Antibody side chains at the surface of an ApeI dehydratase-like domain

The surface covered by this antibody Fv centres on a strand near the amino terminus of its target, an ApeI dehydratase-like domain-containing protein from Francisella. It also takes in the loop after that strand and part of a nearby helix. Every structure described here is a computed model, and every outcome is a prediction from such models rather than a measurement.

The target sequence is: MNKHLKINNIQNIDDCCVLVSAQVLHECDFFKGHFQERAILPGIAQVDFVINLASQIFGINKLSFGNIPQVKFKKVILPNDDIEIKITNNNNTITFEISVNNQVASQGKIKYE

The starting heavy and light chains are: VH: QVQLQESGPGLVKPSETLSLTCTVSGFSLRNKGNHWVRQAPGKGLEWLGVIISPDLSFYNTPFTSRLTISVDTSKNQFSLKLSSVTAADTAVYYCARERILAFAHWGQGTLVTVSS VL: EIVLTQSPDFQSVTPKEKVTITCRASQSVSTLLHWYQQKPDQSPKLLIKHASTLLSGIPSRFSGSGSGTDFTLTINSLEAEDAATYYCQQSRIQPLTFGQGTKLEIK

Computed backbone of the complex, before any changes:
Amino acid sequence: MNKHLKINNIQNIDDCCVLVSAQVLHECDFFKGHFQERAILPGIAQVDFVINLASQIFGINKLSFGNIPQVKFKKVILPNDDIEIKITNNNNTITFEISVNNQVASQGKIKYE
Amino acid sequence: QVQLQESGPGLVKPSETLSLTCTVSGFSLRNKGNHWVRQAPGKGLEWLGVIISPDLSFYNTPFTSRLTISVDTSKNQFSLKLSSVTAADTAVYYCARERILAFAHWGQGTLVTVSS
Amino acid sequence: EIVLTQSPDFQSVTPKEKVTITCRASQSVSTLLHWYQQKPDQSPKLLIKHASTLLSGIPSRFSGSGSGTDFTLTINSLEAEDAATYYCQQSRIQPLTFGQGTKLEIK
């Protein structure tokens, strides 16, 4: 977590939903394997961020996330971007939305067991 | 059944570091917020901070430069270190564990006195 | 930071009377407000979570209501054992904050 995101705040919307304010660190491991011409946050990193945060915040075992996520990517996320991650935990399903500058960058669902 | 117990020195000298440990039994430390709350004699409750995971913690604004909360999952313990203490830090210190955003489980509290 | 203001600070009450304690938040906390009872030399005890949900084992004479900025704790028929200090606490936004407390004494 500290190598990937700087978490600035967690706001509770209700007992099933949180809003996480964070900054994508340019030191993030997901950038280190990329050539300089492709410094964008990969979709798998975005899913990884959601799974780790959901595990920490809602107490979900990471190993129970064996299902293929259903994700739509709308806008690229760059190093040092400020993002907001909305995470809802309901009915064994994580629903998420990541925004940059008040615009949705990605959204999706991840079922867990 | 969840039980929490604070431990540490009851007397700390000014300018030194206050160090406390909370031992949790009945459930694992992972997957829940583990909090420190204090109460100066005759005063109200003051939230100090939370540790959610080894890399995810938050501190109340006055304490961001002096407070460290840490967790040792192998011992089922989480700890508080408050540096550069003064008489204003004299208080009963509680560890507390949240359940669905409320503090459902509290330790018995330990008085820490800051005195020369 | 969300400031929680309780009223009254102190109340001396007769057994079997109804007691009402209020908590006002400086900004909305939705329903993420909780009530604690603290007796002398004891840890706080959670009575009500999420504004109105009574914890198991808490007597039914206790109830809570409210949302947004205005919340109420009610004790419908006060018993001698209810003499204590009561705190509200919000968990909507960090830093988490407590009200200043309301001390109830028995006449």

Residues are numbered sequentially along each chain, not by an antibody convention. At the start, light-chain L32, S91, R92 and I93 gather around target Q11 and N12 on the strand. In CDR-H2, heavy-chain S53, L56 and F58 span target I7 and I10 on the strand and Q56 on the helix. In CDR-H3, heavy-chain I100 rests on target D15 and heavy-chain L101 on target N12. Each trial mutates the running best, initially this design, and is compared with it.

Trial 1 makes the heavy-chain mutation K32Q, and the modelled interface deteriorates. The lysine, in CDR-H1, has no consistent contact with the target, and the glutamine variant cannot be placed reliably. The lost positive charge may matter, but no contact accounts for the result. The starting design stays.

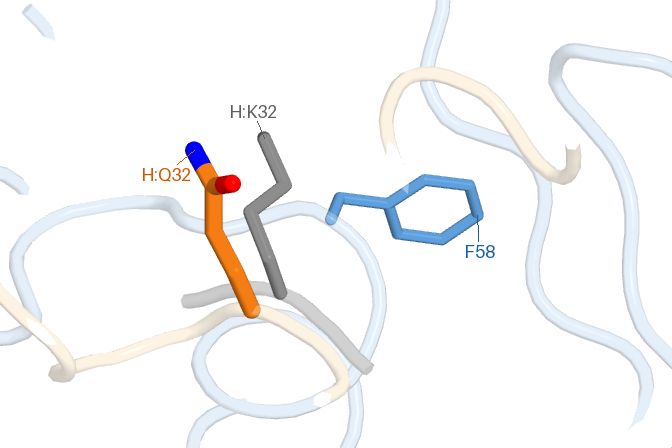
Heavy-chain K32Q is shown with target F58, with the old side chain in gray, the new one in orange and the target in blue. These views use one predicted model apiece and draw its polar contacts as dashes; a bond that most other predictions lack is treated as absent in the text.

In trial 2, light-chain R92K is far superior by the score and becomes the running best. In CDR-L3, both arginine and lysine hydrogen-bond to the backbone of target N12 through their own backbone and side chain. Lysine also lies against target Q11, and heavy-chain L101 picks up a contact with target D15. The fit may be slightly closer in this design, though such modest differences do not readily explain so large a gain.

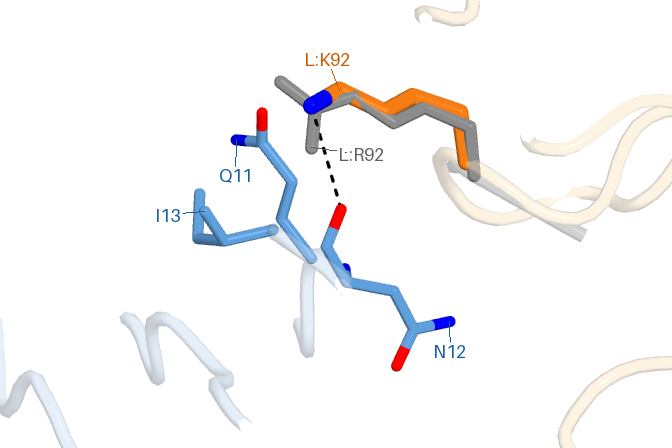
Light-chain R92K is shown beside target Q11, N12 and I13.

Trial 3, heavy-chain I100V, leaves the modelled interface essentially unchanged. Valine is a carbon shorter than isoleucine but still touches target D15, so that carbon seems to contribute little. The running best keeps isoleucine.

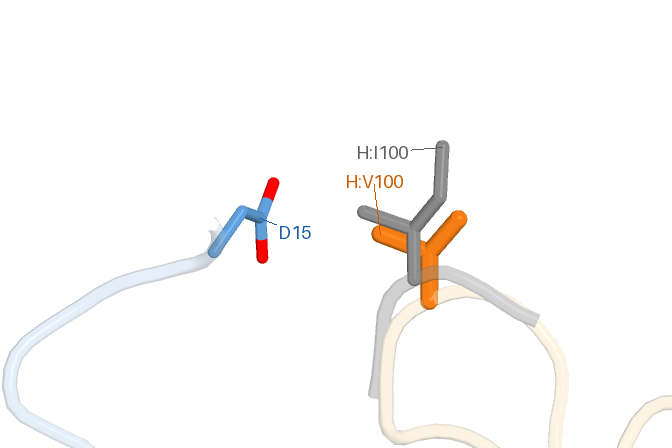
Heavy-chain I100V is shown next to target D15.

Trial 4 combines heavy-chain I100T with light-chain L32S, and the modelled interface deteriorates sharply. Beforehand, the isoleucine sits against target D15 and the leucine, in CDR-L1, against target N12. With smaller polar residues at both sites, no trustworthy arrangement of the complex emerges. Lost packing is a plausible cause, but this trial cannot apportion it between the mutations, and neither is kept.

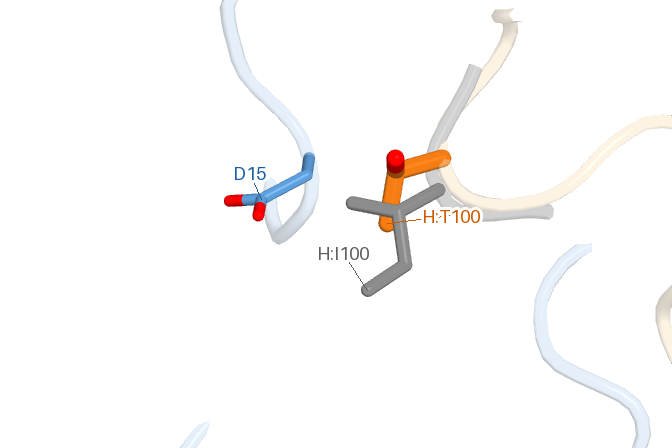
Heavy-chain I100T is shown near target D15, with the variant overlaid on the earlier design's pose.

Heavy-chain L56W, in trial 5, is far inferior by the score. Leucine bridges strand and helix by touching target I7 and Q56, whereas the tryptophan variant has no dependable placement. A large, rigid indole probably does not fit this space. Leucine stays.

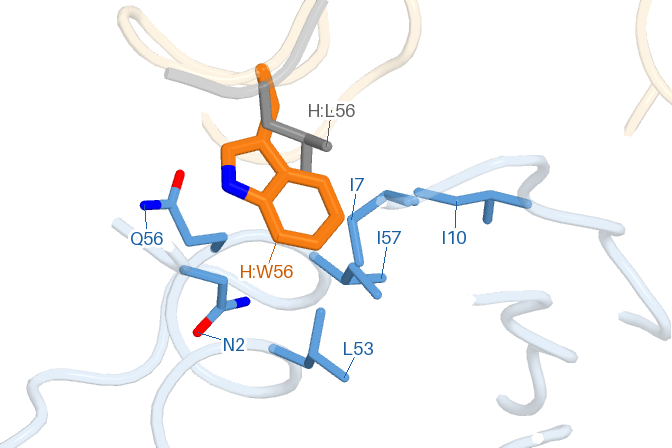
Heavy-chain L56W is shown among target N2, I7, I10, L53, Q56 and I57.

Trial 6 introduces heavy-chain S53Q, and the modelled interface deteriorates greatly. Serine lies against target Q56 and hydrogen-bonds to it. The glutamine complex is too uncertain for its contacts to be read, but a longer side chain may overshoot a partner that a short hydroxyl already reaches. The mutation is dropped.

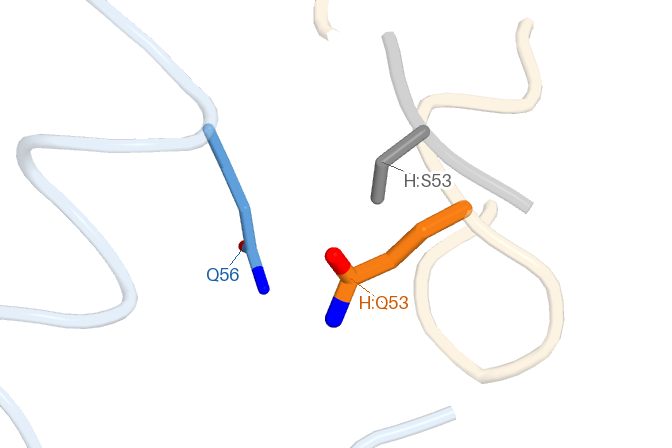
Heavy-chain S53Q is shown with target Q56.

With heavy-chain S53H in trial 7, the design is inferior by the score. Histidine keeps the packing against target Q56 but loses the hydrogen bond. Together with the glutamine result, this suggests that polarity is not enough: the polar group must also sit at a suitable distance and angle. Serine is retained.

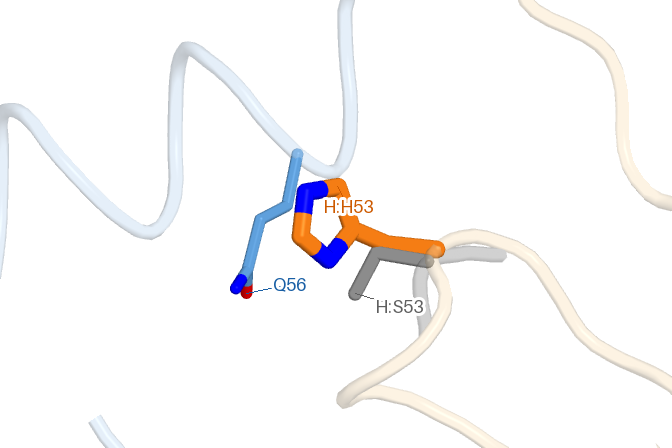
Heavy-chain S53H is shown with target Q56.

Trial 8 pairs heavy-chain K32R with heavy-chain I100H, and the modelled interface improves. Where lysine has no regular partner, arginine hydrogen-bonds to target N12 and the backbone of target D15, and leans on target I57. Histidine preserves the packing of isoleucine against target D15 and adds a hydrogen bond to it. A broad guanidinium can reach several acceptors, and an imidazole can donate to a carboxylate, so either mutation could help. Both enter the running best, with the credit undivided.

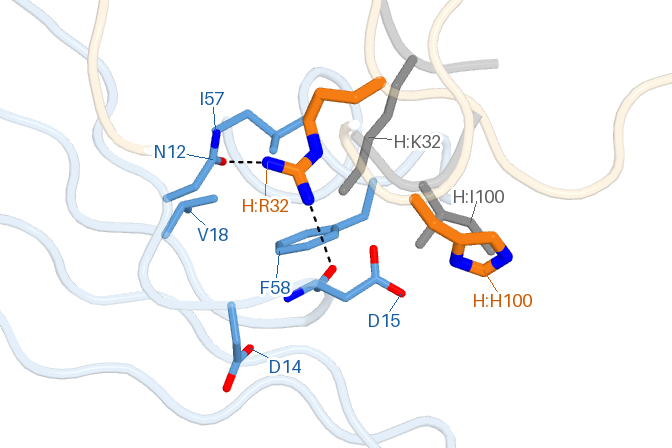
Heavy-chain K32R and I100H are shown with target N12, D14, D15, V18, I57 and F58.

In trial 9, heavy-chain F58V makes the modelled interface deteriorate severely. In the running best, the phenyl ring covers target I7, N9 and I10, while valine reaches only I10. Heavy-chain I52 gains a contact with target Q56, but heavy-chain R32 loses its hydrogen bond to the backbone of target D15, and heavy-chain H100 and L101 no longer pack against that residue. The ring may therefore help seat the heavy chain as a whole, and it is kept.

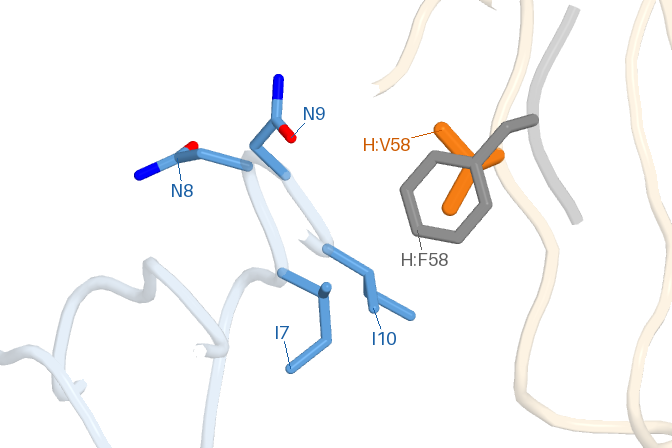
Heavy-chain F58V is shown along target I7, N8, N9 and I10.

Trial 10, light-chain Q94Y, is superior by the score. The backbone at this CDR-L3 position hydrogen-bonds to target N9 with either residue, and tyrosine adds packing against target I10. An aromatic ring is likely a better cover for that nonpolar side chain than an amide. Although heavy-chain L101 loses touch with target D15, the mutation is carried forward.

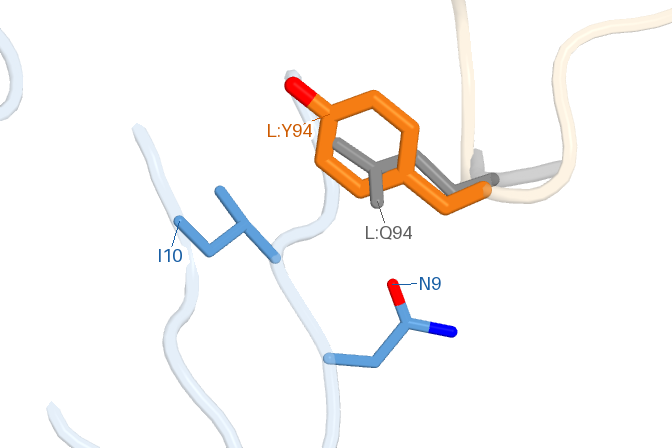
Light-chain Q94Y is shown beside target N9 and I10.

Trial 11 makes the heavy-chain mutations R30S and L101A, and the result is far inferior by the score. Heavy-chain position 30 has no persistent target contact as either arginine or serine. At position 101, leucine rests on target N12 and alanine loses that contact. This is the visible loss, but the pair alone cannot show how much it costs. The running best is unchanged.

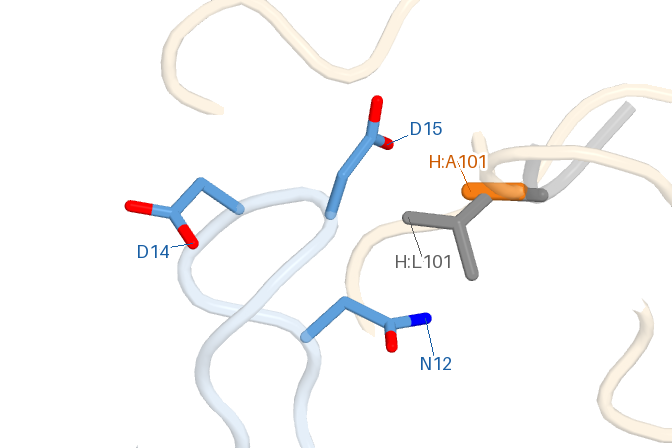
Heavy-chain L101A is shown with target N12, D14 and D15.

Trial 12 makes heavy-chain L101A alone, and the modelled interface deteriorates. Alanine again fails to reach target N12, which suggests that the bulk of leucine is useful even against a polar residue. The decline is milder than in trial 11, so heavy-chain R30S appears to add a cost that the contacts do not explain. Leucine remains.

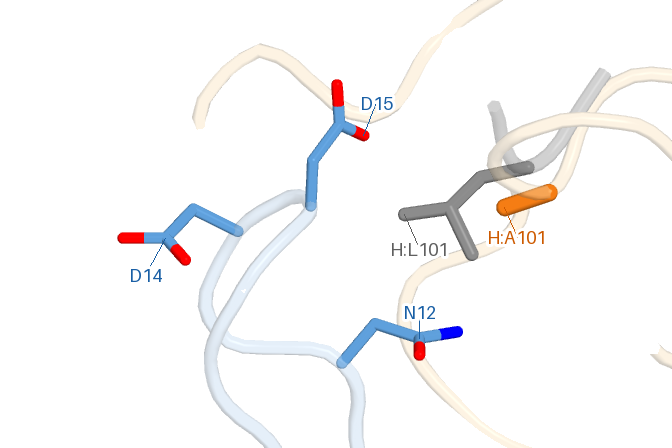
The single mutation heavy-chain L101A is shown near target N12, D14 and D15.

Light-chain K92Q, in trial 13, is about level with the running best by the score. Glutamine gives up the packing against target Q11 and the side-chain hydrogen bond to the backbone of target N12, while the bond between the backbones survives. Those side-chain contacts and the positive charge thus seem dispensable in this design. Lysine stays in place.

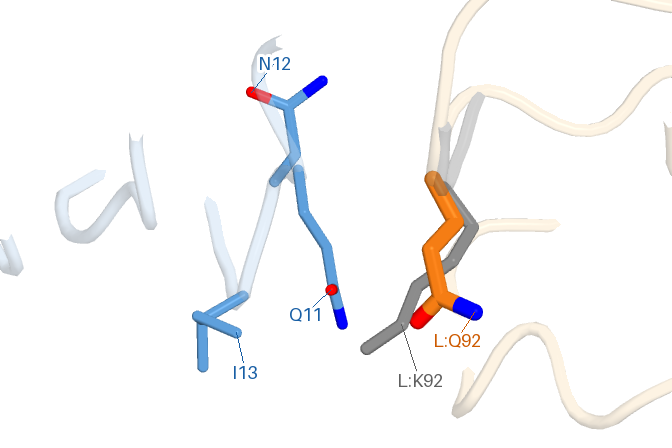
Light-chain K92Q is shown beside target Q11, N12 and I13.

In trial 14, heavy-chain F58W is inferior by the score. Phenylalanine now touches target N9 and I10, and tryptophan extends this to target N8. Elsewhere, however, heavy-chain S53 loses its hydrogen bond to target Q56, heavy-chain L56 leaves target I7, and light-chain K92 leaves target Q11. The larger ring seems to gain local contact by displacing the rest of the binder, and it is not adopted.

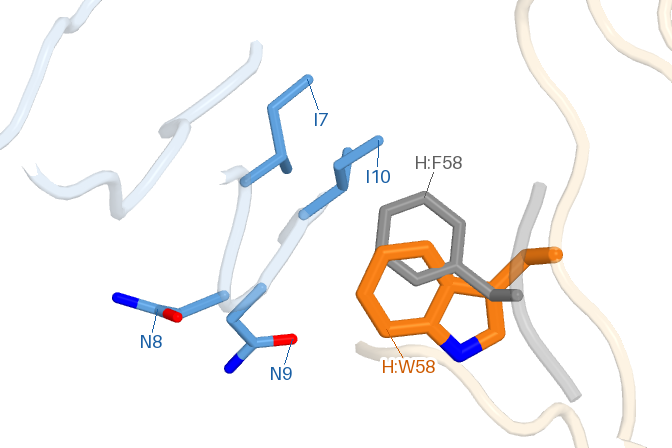
Heavy-chain F58W is shown along target I7, N8, N9 and I10.

Trial 15 restores the starting residue with light-chain K92R, and the modelled interface holds about steady. Arginine now matches lysine, touching target Q11 as well as hydrogen-bonding to the backbone of target N12. The large advantage of lysine in trial 2 apparently depends on the surrounding design, which has since changed. The running best keeps lysine.

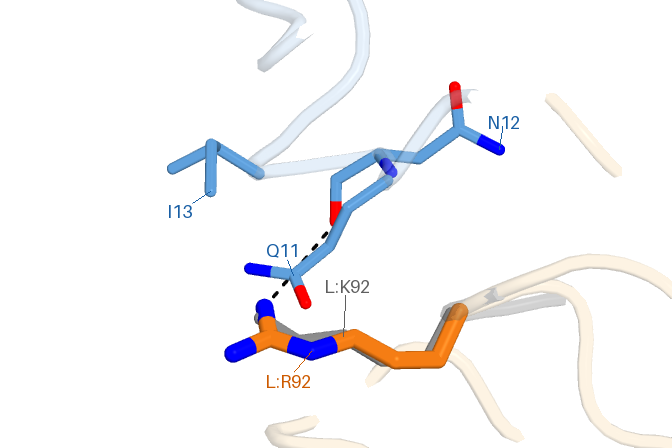
Light-chain K92R is shown with target Q11, N12 and I13.

Heavy-chain L56I, in trial 16, makes no appreciable difference by the score. Isoleucine stays against target Q56 but no longer reaches target I7, and heavy-chain D55 loses a hydrogen bond to target Q56. Set beside the tryptophan result, this suggests that moderate size matters more here than the exact contacts. Leucine is retained.

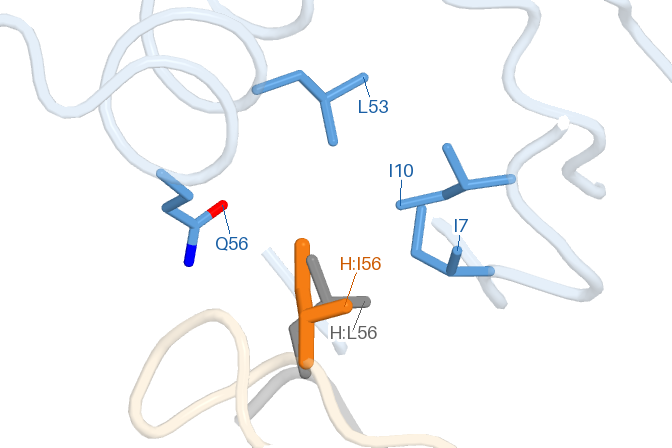
Heavy-chain L56I is shown among target I7, I10, L53 and Q56.

Trial 17 introduces heavy-chain H100T, and the modelled interface is much the same. Threonine still packs against target D15 without the hydrogen bond, so that bond seems to add little. This hints that heavy-chain K32R drives the gain in trial 8 and light-chain L32S the loss in trial 4, although the backgrounds differ and neither is tested alone. Histidine stays.

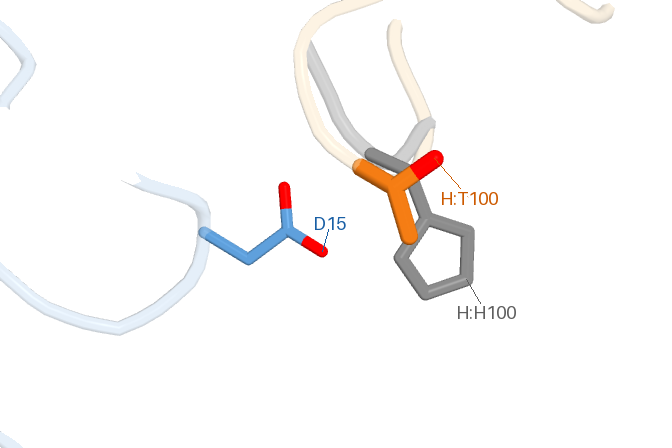
Heavy-chain H100T is shown next to target D15.

The overall best is the design from trial 10, carrying heavy-chain K32R and I100H with light-chain R92K and Q94Y. It is far superior to the start by the score, and its interface is predicted with confidence.

Its sequences are: VH: QVQLQESGPGLVKPSETLSLTCTVSGFSLRNRGNHWVRQAPGKGLEWLGVIISPDLSFYNTPFTSRLTISVDTSKNQFSLKLSSVTAADTAVYYCARERHLAFAHWGQGTLVTVSS VL: EIVLTQSPDFQSVTPKEKVTITCRASQSVSTLLHWYQQKPDQSPKLLIKHASTLLSGIPSRFSGSGSGTDFTLTINSLEAEDAATYYCQQSKIYPLTFGQGTKLEIK

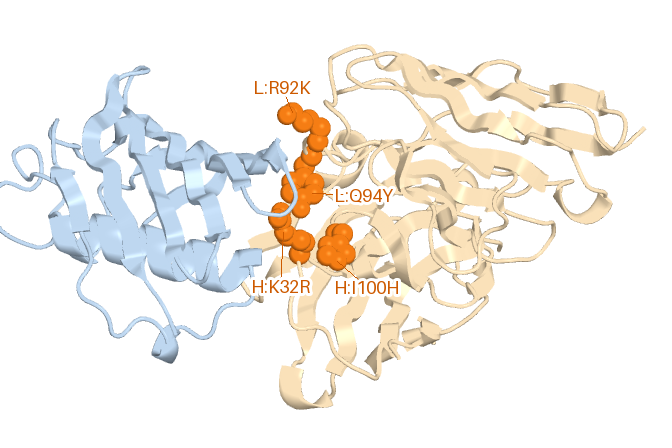
The whole final complex is shown with the target in pale blue, the binder in pale orange and the side chains that differ from the start as orange spheres.

Against this target, the predictions favor a binder that hydrogen-bonds along the strand and covers its side chains. The backbones of light-chain S91 and K92 engage target N12, with lysine, arginine and glutamine about equal at position 92 in the final setting. Light-chain Y94 bonds to target N9 through its backbone, and its side chain joins heavy-chain F58 over target I10. Phenylalanine is preferred at heavy-chain 58 to both the smaller valine and the larger tryptophan. Target N12 is best flanked by leucine at heavy-chain 101 and, less certainly, at light-chain 32.

At the helix, the predictions favor a small hydrogen-bonding serine at heavy-chain 53 and a medium aliphatic residue at heavy-chain 56, both against target Q56. Arginine is the likely preference at heavy-chain 32, where its contact in the final model is with target I57, while heavy-chain 100 accepts varied side chains that reach target D15. The changes to avoid are added bulk at heavy-chain 53, 56 or 58, trimming of heavy-chain F58 or L101, glutamine at heavy-chain 32, and probably serine at heavy-chain 30 or light-chain 32.